# Side-chain replacements in a minibinder against KdsC

A phenylalanine stands out from a β-strand of KdsC, the 3-deoxy-D-manno-octulosonate 8-phosphate phosphatase of Gammaproteobacteria, offering its ring to an 85-residue minibinder.

Target sequence: MTHTPFEDIRLLILDVDGVLTDGTVGYTDSGEHILFFSIHDGCGIRALQKLGVTIAIISGQRSPAVTQRMKILGVEHVFLQVENKLPVFESLLKTLNISPEHTAYVGDDIPDIAVMQRVGLAIAVANATAPVKAIAHRQTQLSGGSGAVREVCDLLCSAISSLCKNK

Starting binder: SESNKREVNLEELRELLKEYGVSEKLIEFVLKMAEEGGQEKAYVQIEEYYDEEDPDRPKVVISIELLMPDGKPVILFIRKKRKKR

Structure prediction before any mutation:
Amino acid sequence: MTHTPFEDIRLLILDVDGVLTDGTVGYTDSGEHILFFSIHDGCGIRALQKLGVTIAIISGQRSPAVTQRMKILGVEHVFLQVENKLPVFESLLKTLNISPEHTAYVGDDIPDIAVMQRVGLAIAVANATAPVKAIAHRQTQLSGGSGAVREVCDLLCSAISSLCKNK
Amino acid sequence: SESNKREVNLEELRELLKEYGVSEKLIEFVLKMAEEGGQEKAYVQIEEYYDEEDPDRPKVVISIELLMPDGKPVILFIRKKRKKR
């Protein structure tokens, strides 16, 4: 399958559960709610933003911890409690004036497929379901929550930096 | 906000989590992770927010930078309801 060159990506859209996390959420008897995020993913996101790539989150889950994590990282486009991702994706692209061809999407499960089929670079995490892997252009070696997003960010950063260096 | 980010030792981390009403079981879990990761200090940040479903009780999100047992650095988020004032 052909995909958009990494250096031409202007927008990276991420799922949360199973992409930025390993897909688990902790609950305690005392009502505490717990999420773990990879710090390496955060470093990758910040490096990519520094090169001018916009980061956005589209997630079906409600999570105040996601909001706080993204605020810390300076990610401005965060869409939570999304039941159908495609309309949100289309609205986001229109707001940003970015074509699907210049968009990358990292997903892990069936709700991601409609958007992944529309973007110029669709990436499945190593832990993605078989239907998601089947339609993706690329697959990460690392799993969600364990550096998969950092891996994607490194590929994009490397390609963009090489382009700037040759100019 | 980023102005609330603090570097604390493990005893300070324990006392901070107690102050915000985090359960003893979760405190011991966090401290065990830090100890197993070889950490003597941790970065902690605390944010308060209000929820439409419970507007009389502010909720707290606590973030803690930790090392997983395999050495990978993570940020742990704990959401907790605060006691009413």

Every structure and binding effect described here was predicted computationally, and none was measured.

In the starting design, which was the first lead, the binder's fourth strand paired with the target strand carrying that ring, Phe36. Binder residues 73, 75, 77 and 79 made backbone hydrogen bonds to target Ile39, Phe37, Leu35 and His33, respectively. The binder's second helix covered target Ile34 and Phe36, while its sheet met the target helix running from Pro64 to Ile72.

## Lys80Gln

Lys80Gln was computed to be about neutral, leaving the current lead in place. On the fourth strand, the lysine had formed a salt bridge with target Glu32 and a hydrogen bond to the backbone of Ser30. Glutamine only grazed Glu32, and binder Val61 lost contact with target Gln68. The salt bridge may have been worth little, as is common where water competes for the charges.

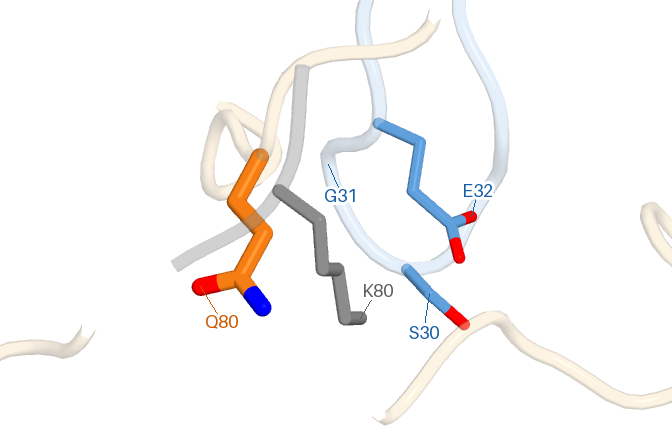
Lys80Gln near Ser30, Gly31 and Glu32, with the old side chain gray, the new one orange and target residues blue. Dashes in these pictures mark polar contacts in a single prediction; the text counts only contacts that most of the models share.

## Leu26Ile

Leu26Ile was expected to hurt binding. From the second helix, leucine had rested against target Glu32 and Ile34, but the mutant could not be placed reliably. Isoleucine is equally large but branches nearer the backbone, so shape or helix preference may have mattered.

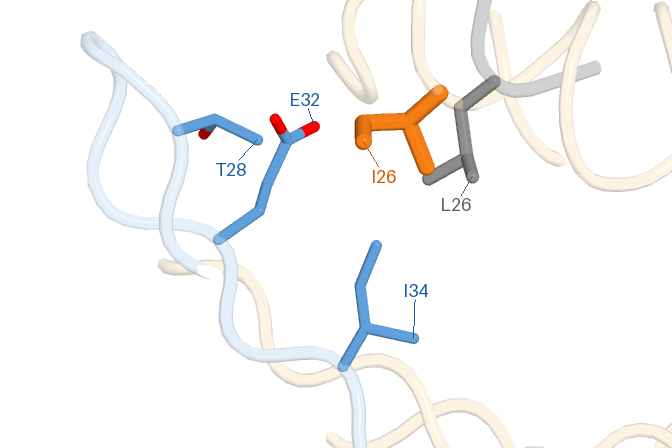
Leu26Ile beside target Thr28, Glu32 and Ile34.

## Phe77Gln

Phe77Gln was computed to be unfavorable. This fourth-strand ring had lain between target Phe37 and the helix residues Ala65, Gln68, Arg69 and Ile72. No dependable complex emerged for the mutant, but a polar amide would probably fill that space poorly.

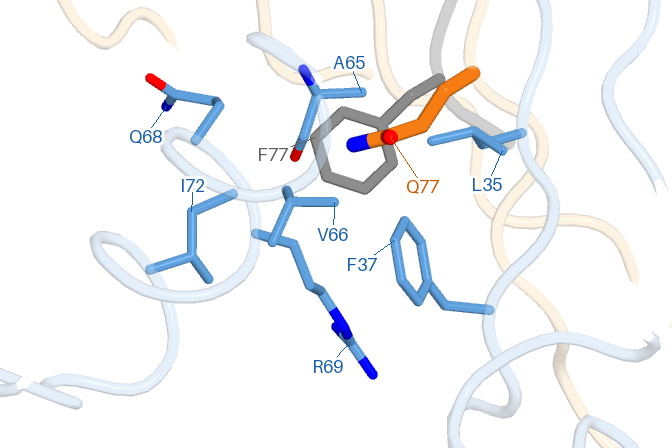
Phe77Gln, overlaid on the lead's pose, among target Phe37, Ala65, Gln68, Arg69 and Ile72.

## Leu76Glu/Arg79Ile

Together, Leu76Glu and Arg79Ile were expected to hurt. On opposite faces of the fourth strand, Leu76 had touched target Ile34 and Phe36, and Arg79 had touched His33 and Pro64. The mutant's position was uncertain. Burying a carboxylate against hydrophobic residues was a plausible cost, though neither replacement was tested alone.

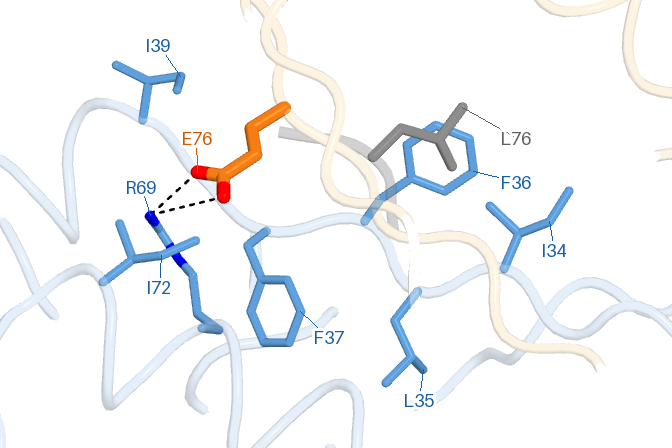
Leu76Glu with target Ile34, Leu35, Phe36 and Phe37.

## Val74Glu

Val74Glu was computed to be strongly unfavorable. Valine, early in the fourth strand, had leaned on target Phe36. With no trustworthy structure for the mutant, the reason can only be inferred: a negative charge may be unwelcome beside that ring.

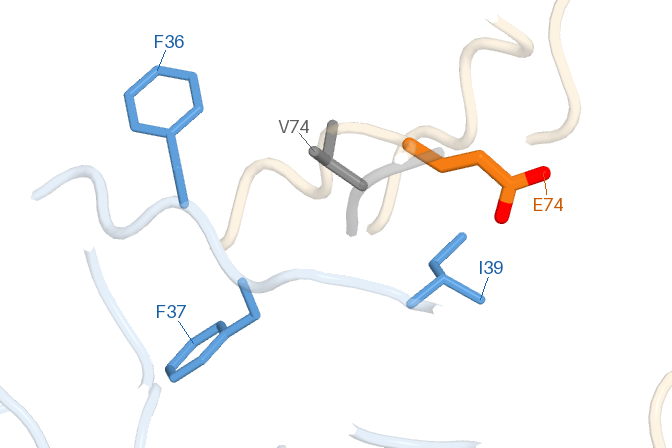
Val74Glu near target Phe36, Phe37 and Ile39.

## Leu26Lys

The Leu26Lys replacement was expected to hurt. Lysine might in principle have paired with target Glu32, but no reliable arrangement supported this. Losing leucine's close hydrophobic fit against target Ile34 was a likely cost.

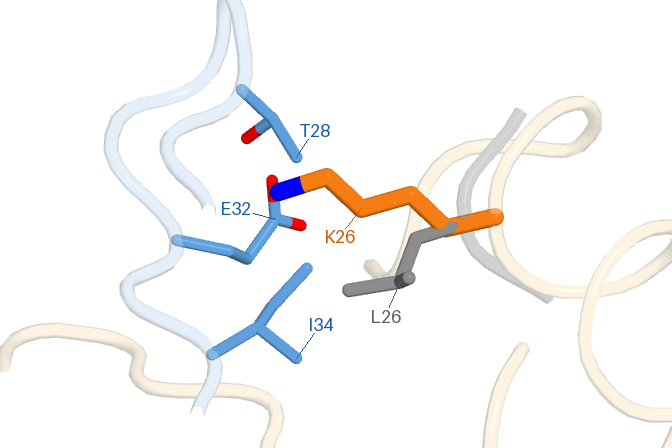
Leu26Lys, superimposed on the lead's pose, beside target Thr28, Glu32 and Ile34.

## Leu26Gly/Leu76Ile

The Leu26Gly/Leu76Ile mutant was computed to be unfavorable. Both leucines had contacted target Ile34, and the new contacts could not be assigned. Glycine removes the side chain and tends to loosen helices, although isoleucine could have shared the blame.

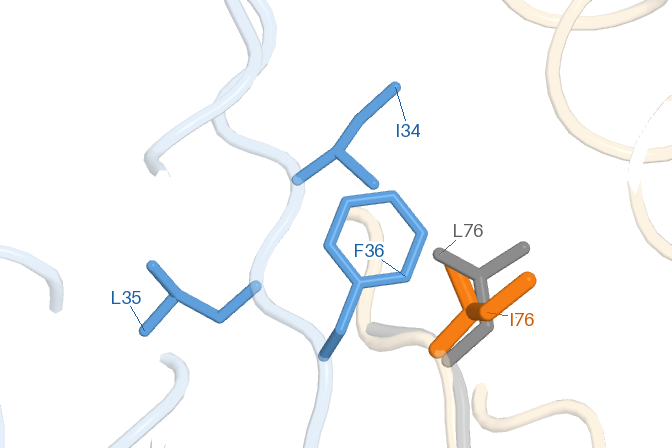
Leu76Ile against target Ile34, Leu35 and Phe36.

## Val74Glu/Leu76Met

Combining Val74Glu with Leu76Met was expected to hurt greatly. Both original side chains had met target Phe36, and the mutant found no convincing placement. Glutamate alone had already carried a large penalty, so this result said little about methionine.

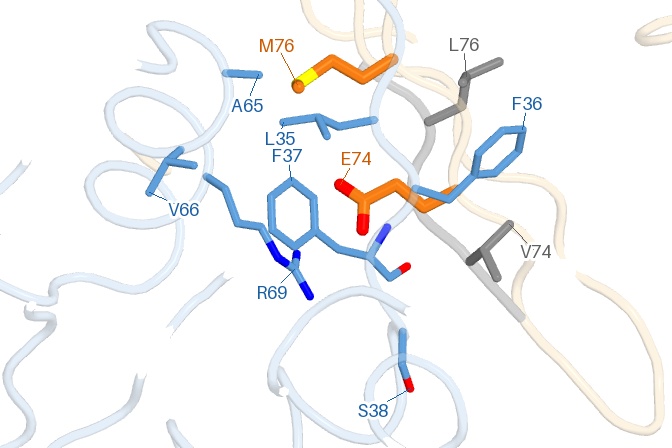
Val74Glu/Leu76Met, laid onto the lead's pose, near target Leu35, Phe36, Phe37 and Ser38.

## Phe77Asn/Arg79Tyr

Phe77Asn/Arg79Tyr was computed to be highly unfavorable. The original residues had each spanned the target's strand and helix, whereas the mutant's geometry was unresolved. The result agreed with Phe77Gln in suggesting a need for hydrophobic bulk at binder position 77, but tyrosine's share was unknown.

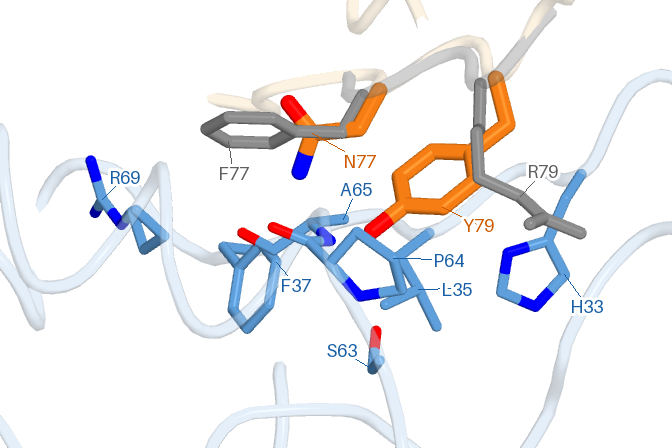
Phe77Asn/Arg79Tyr, overlaid on the lead's pose, with target His33, Phe37, Pro64 and Ala65.

## Val22Lys/Glu47Ser

Val22Lys with Glu47Ser was expected to hurt badly. Val22, in a binder loop, had only brushed target Glu32, while Glu47 on the second strand had lain against target Gln68. These modest contacts did not explain so large an effect, and the mutant gave no reliable structure to inspect.

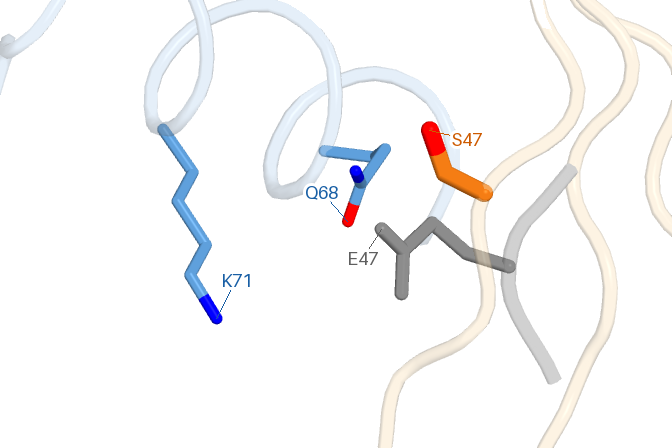
Glu47Ser near target Gln68 and Lys71.

## Arg79Gln

Arg79Gln was computed to be strongly favorable, and this mutant became the current lead. Glutamine kept arginine's backbone pairing with target His33 and its packing against His33 and Pro64. It added hydrogen bonds to Ser63 and the backbone of Ala65. A shorter, neutral amide probably suited the start of this helix, where free backbone NH groups favor an acceptor over a positive charge.

Elsewhere, binder Val61 gained contact with target Pro64 and binder Phe77 lost target Ile72. Binder Lys80 gave up its hydrogen bond and salt bridge, again suggesting that they were dispensable.

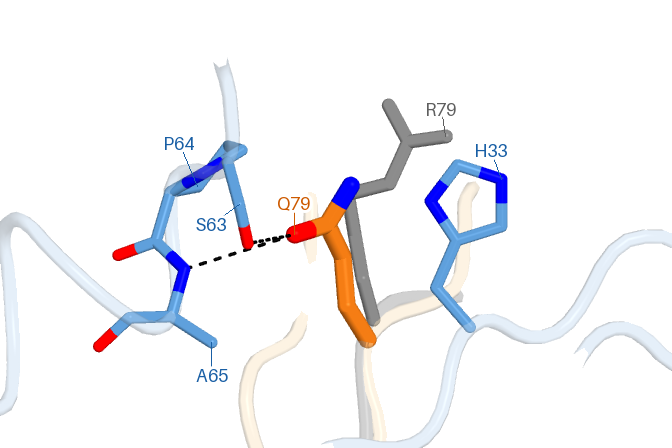
Arg79Gln with target His33, Ser63, Pro64 and Ala65.

## Tyr49Phe

Against the new lead, Tyr49Phe was expected to make little difference and was not kept. Without its hydroxyl, this second-strand ring contacted target Gln68 instead of Pro64, perhaps a roughly even trade.

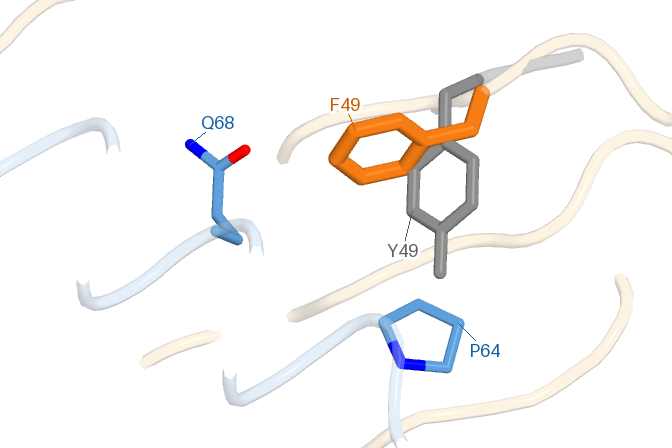
Tyr49Phe near target Pro64 and Gln68.

## Leu26Tyr/Gln45Met

The Leu26Tyr/Gln45Met pair was computed to be very unfavorable. Binder Leu26 had fitted against target Glu32 and Ile34, while Gln45 on the second strand had scarcely reached target Ile72. The mutant could not be positioned with confidence. Crowding by tyrosine would fit the earlier sensitivity of position 26, but methionine may have contributed.

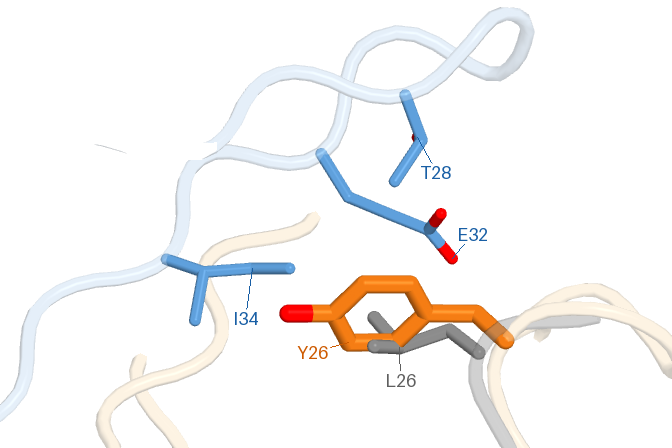
Leu26Tyr, superimposed on the lead's pose, beside target Thr28, Glu32 and Ile34.

## Ser1Trp

Ser1Trp left predicted binding essentially unchanged and was not carried forward. Serine had hardly touched target Ile72, whereas tryptophan lay against Lys71 and Ile72. At a chain end, the cost of ordering a mobile residue may cancel the benefit of extra packing.

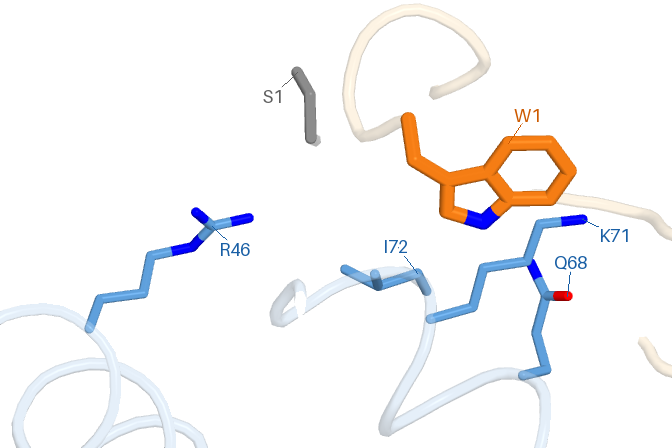
Ser1Trp with target Arg46, Gln68, Lys71 and Ile72.

## Phe29Lys/Gln79Arg

Phe29Lys/Gln79Arg was expected to hurt severely. It removed both a second-helix ring that had touched target Phe36 and the amide that had bonded to target Ser63 and Ala65. No credible complex was obtained. Restoring arginine might alone explain the loss, so the importance of binder Phe29 remained open.

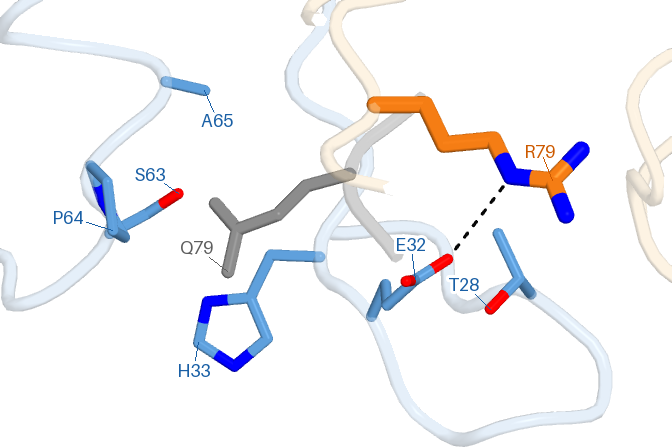
Gln79Arg near target His33, Ser63, Pro64 and Ala65.

## Ile75Phe

Ile75Phe was computed to be unfavorable. This fourth-strand position kept its backbone bond to target Phe37 and its contact with Ile39, but the ring packed against Arg69 instead of Phe37. Compact, strand-favoring isoleucine apparently fitted better.

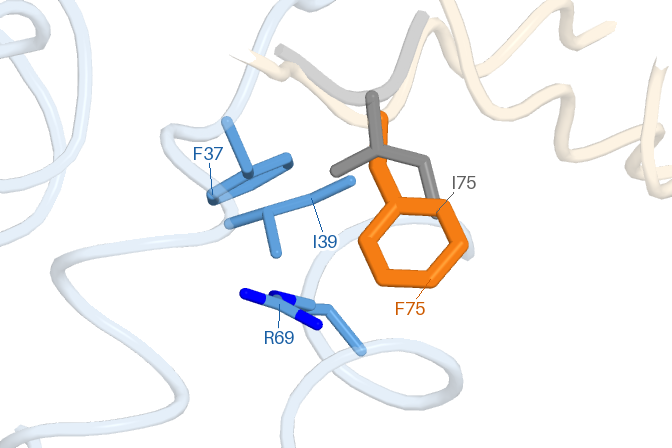
Ile75Phe among target Phe37, Ile39 and Arg69.

## Lys59Thr

Lys59Thr was expected to help and joined Arg79Gln in the current lead. On the third strand, lysine had only skimmed target Pro64, while threonine settled against it. Binder Gln45 also gained packing with target Ile72, and binder Lys80 regained its salt bridge to Glu32. Threonine's short, branched side chain may have steadied the strand while presenting a small nonpolar surface to the proline.

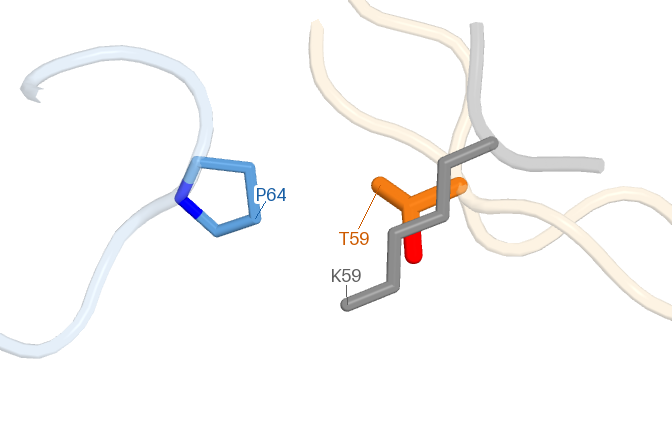
Lys59Thr beside target Pro64.

## Val74Lys/Leu76Met

Val74Lys/Leu76Met was computed to be favorable, and both replacements were kept. Lysine preserved valine's contact with target Phe36 and added a hydrogen bond to the backbone of Gly145. Methionine, like leucine, covered target Ile34 and Phe36, while binder Phe29 lost its contact with Phe36.

Methionine had also accompanied Val74Glu, on an earlier lead, so the contrast hinted that charge and reach mattered at position 74. Lysine can lay its carbon chain on a ring and donate a hydrogen bond to a carbonyl beyond it, which glutamate cannot. Still, neither replacement could be credited alone.

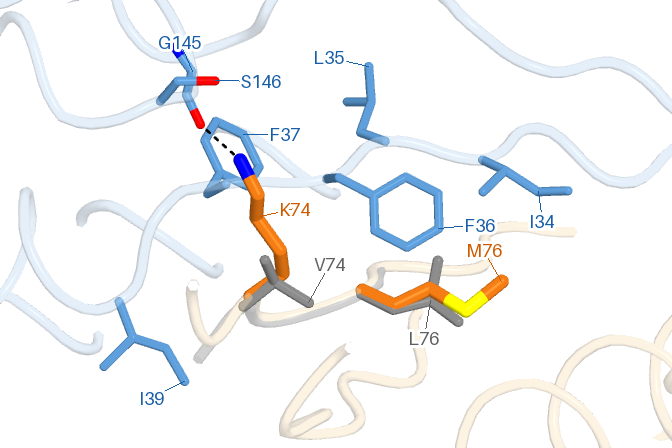
Val74Lys/Leu76Met with target Ile34, Phe36, Gly145 and Ser146.

## Lys59Thr/Val74Lys/Leu76Met/Arg79Gln

The best design of the series carried these four replacements. Its interface was modelled with confidence, and its predicted binding was far better than that of the starting design.

Final binder: SESNKREVNLEELRELLKEYGVSEKLIEFVLKMAEEGGQEKAYVQIEEYYDEEDPDRPTVVISIELLMPDGKPKIMFIQKKRKKR

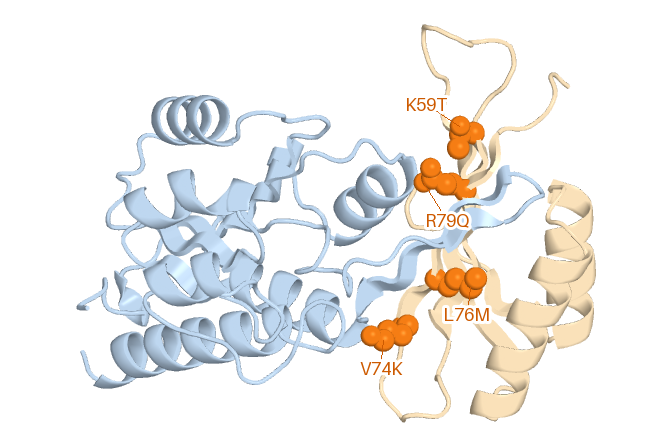
The whole final complex, with the target pale blue, the binder pale orange and side chains that differ from the start as orange spheres.

## What KdsC wants from a binder

The predictions favored a binder strand paired along target residues 33 to 39, with compact Ile75 and aromatic Phe77 filling the space between target Phe37 and the helix. At the start of that helix, they preferred a neutral hydrogen-bonding amide at binder position 79, the clearest single gain, and a small threonine at 59. Over target Ile34 and Phe36, they favored leucine at binder position 26, with lysine at 74 and methionine at 76 as a pair.

The changes to avoid, by these predictions, were glutamate at binder position 74, a bulky ring at 75, polar amides at 77, arginine at 79 and even a conservative swap at 26. Extra packing at the binder's amino terminus, the hydroxyl of its Tyr49 and the salt bridge from its Lys80 appeared to matter little beside a close fit along the paired strand.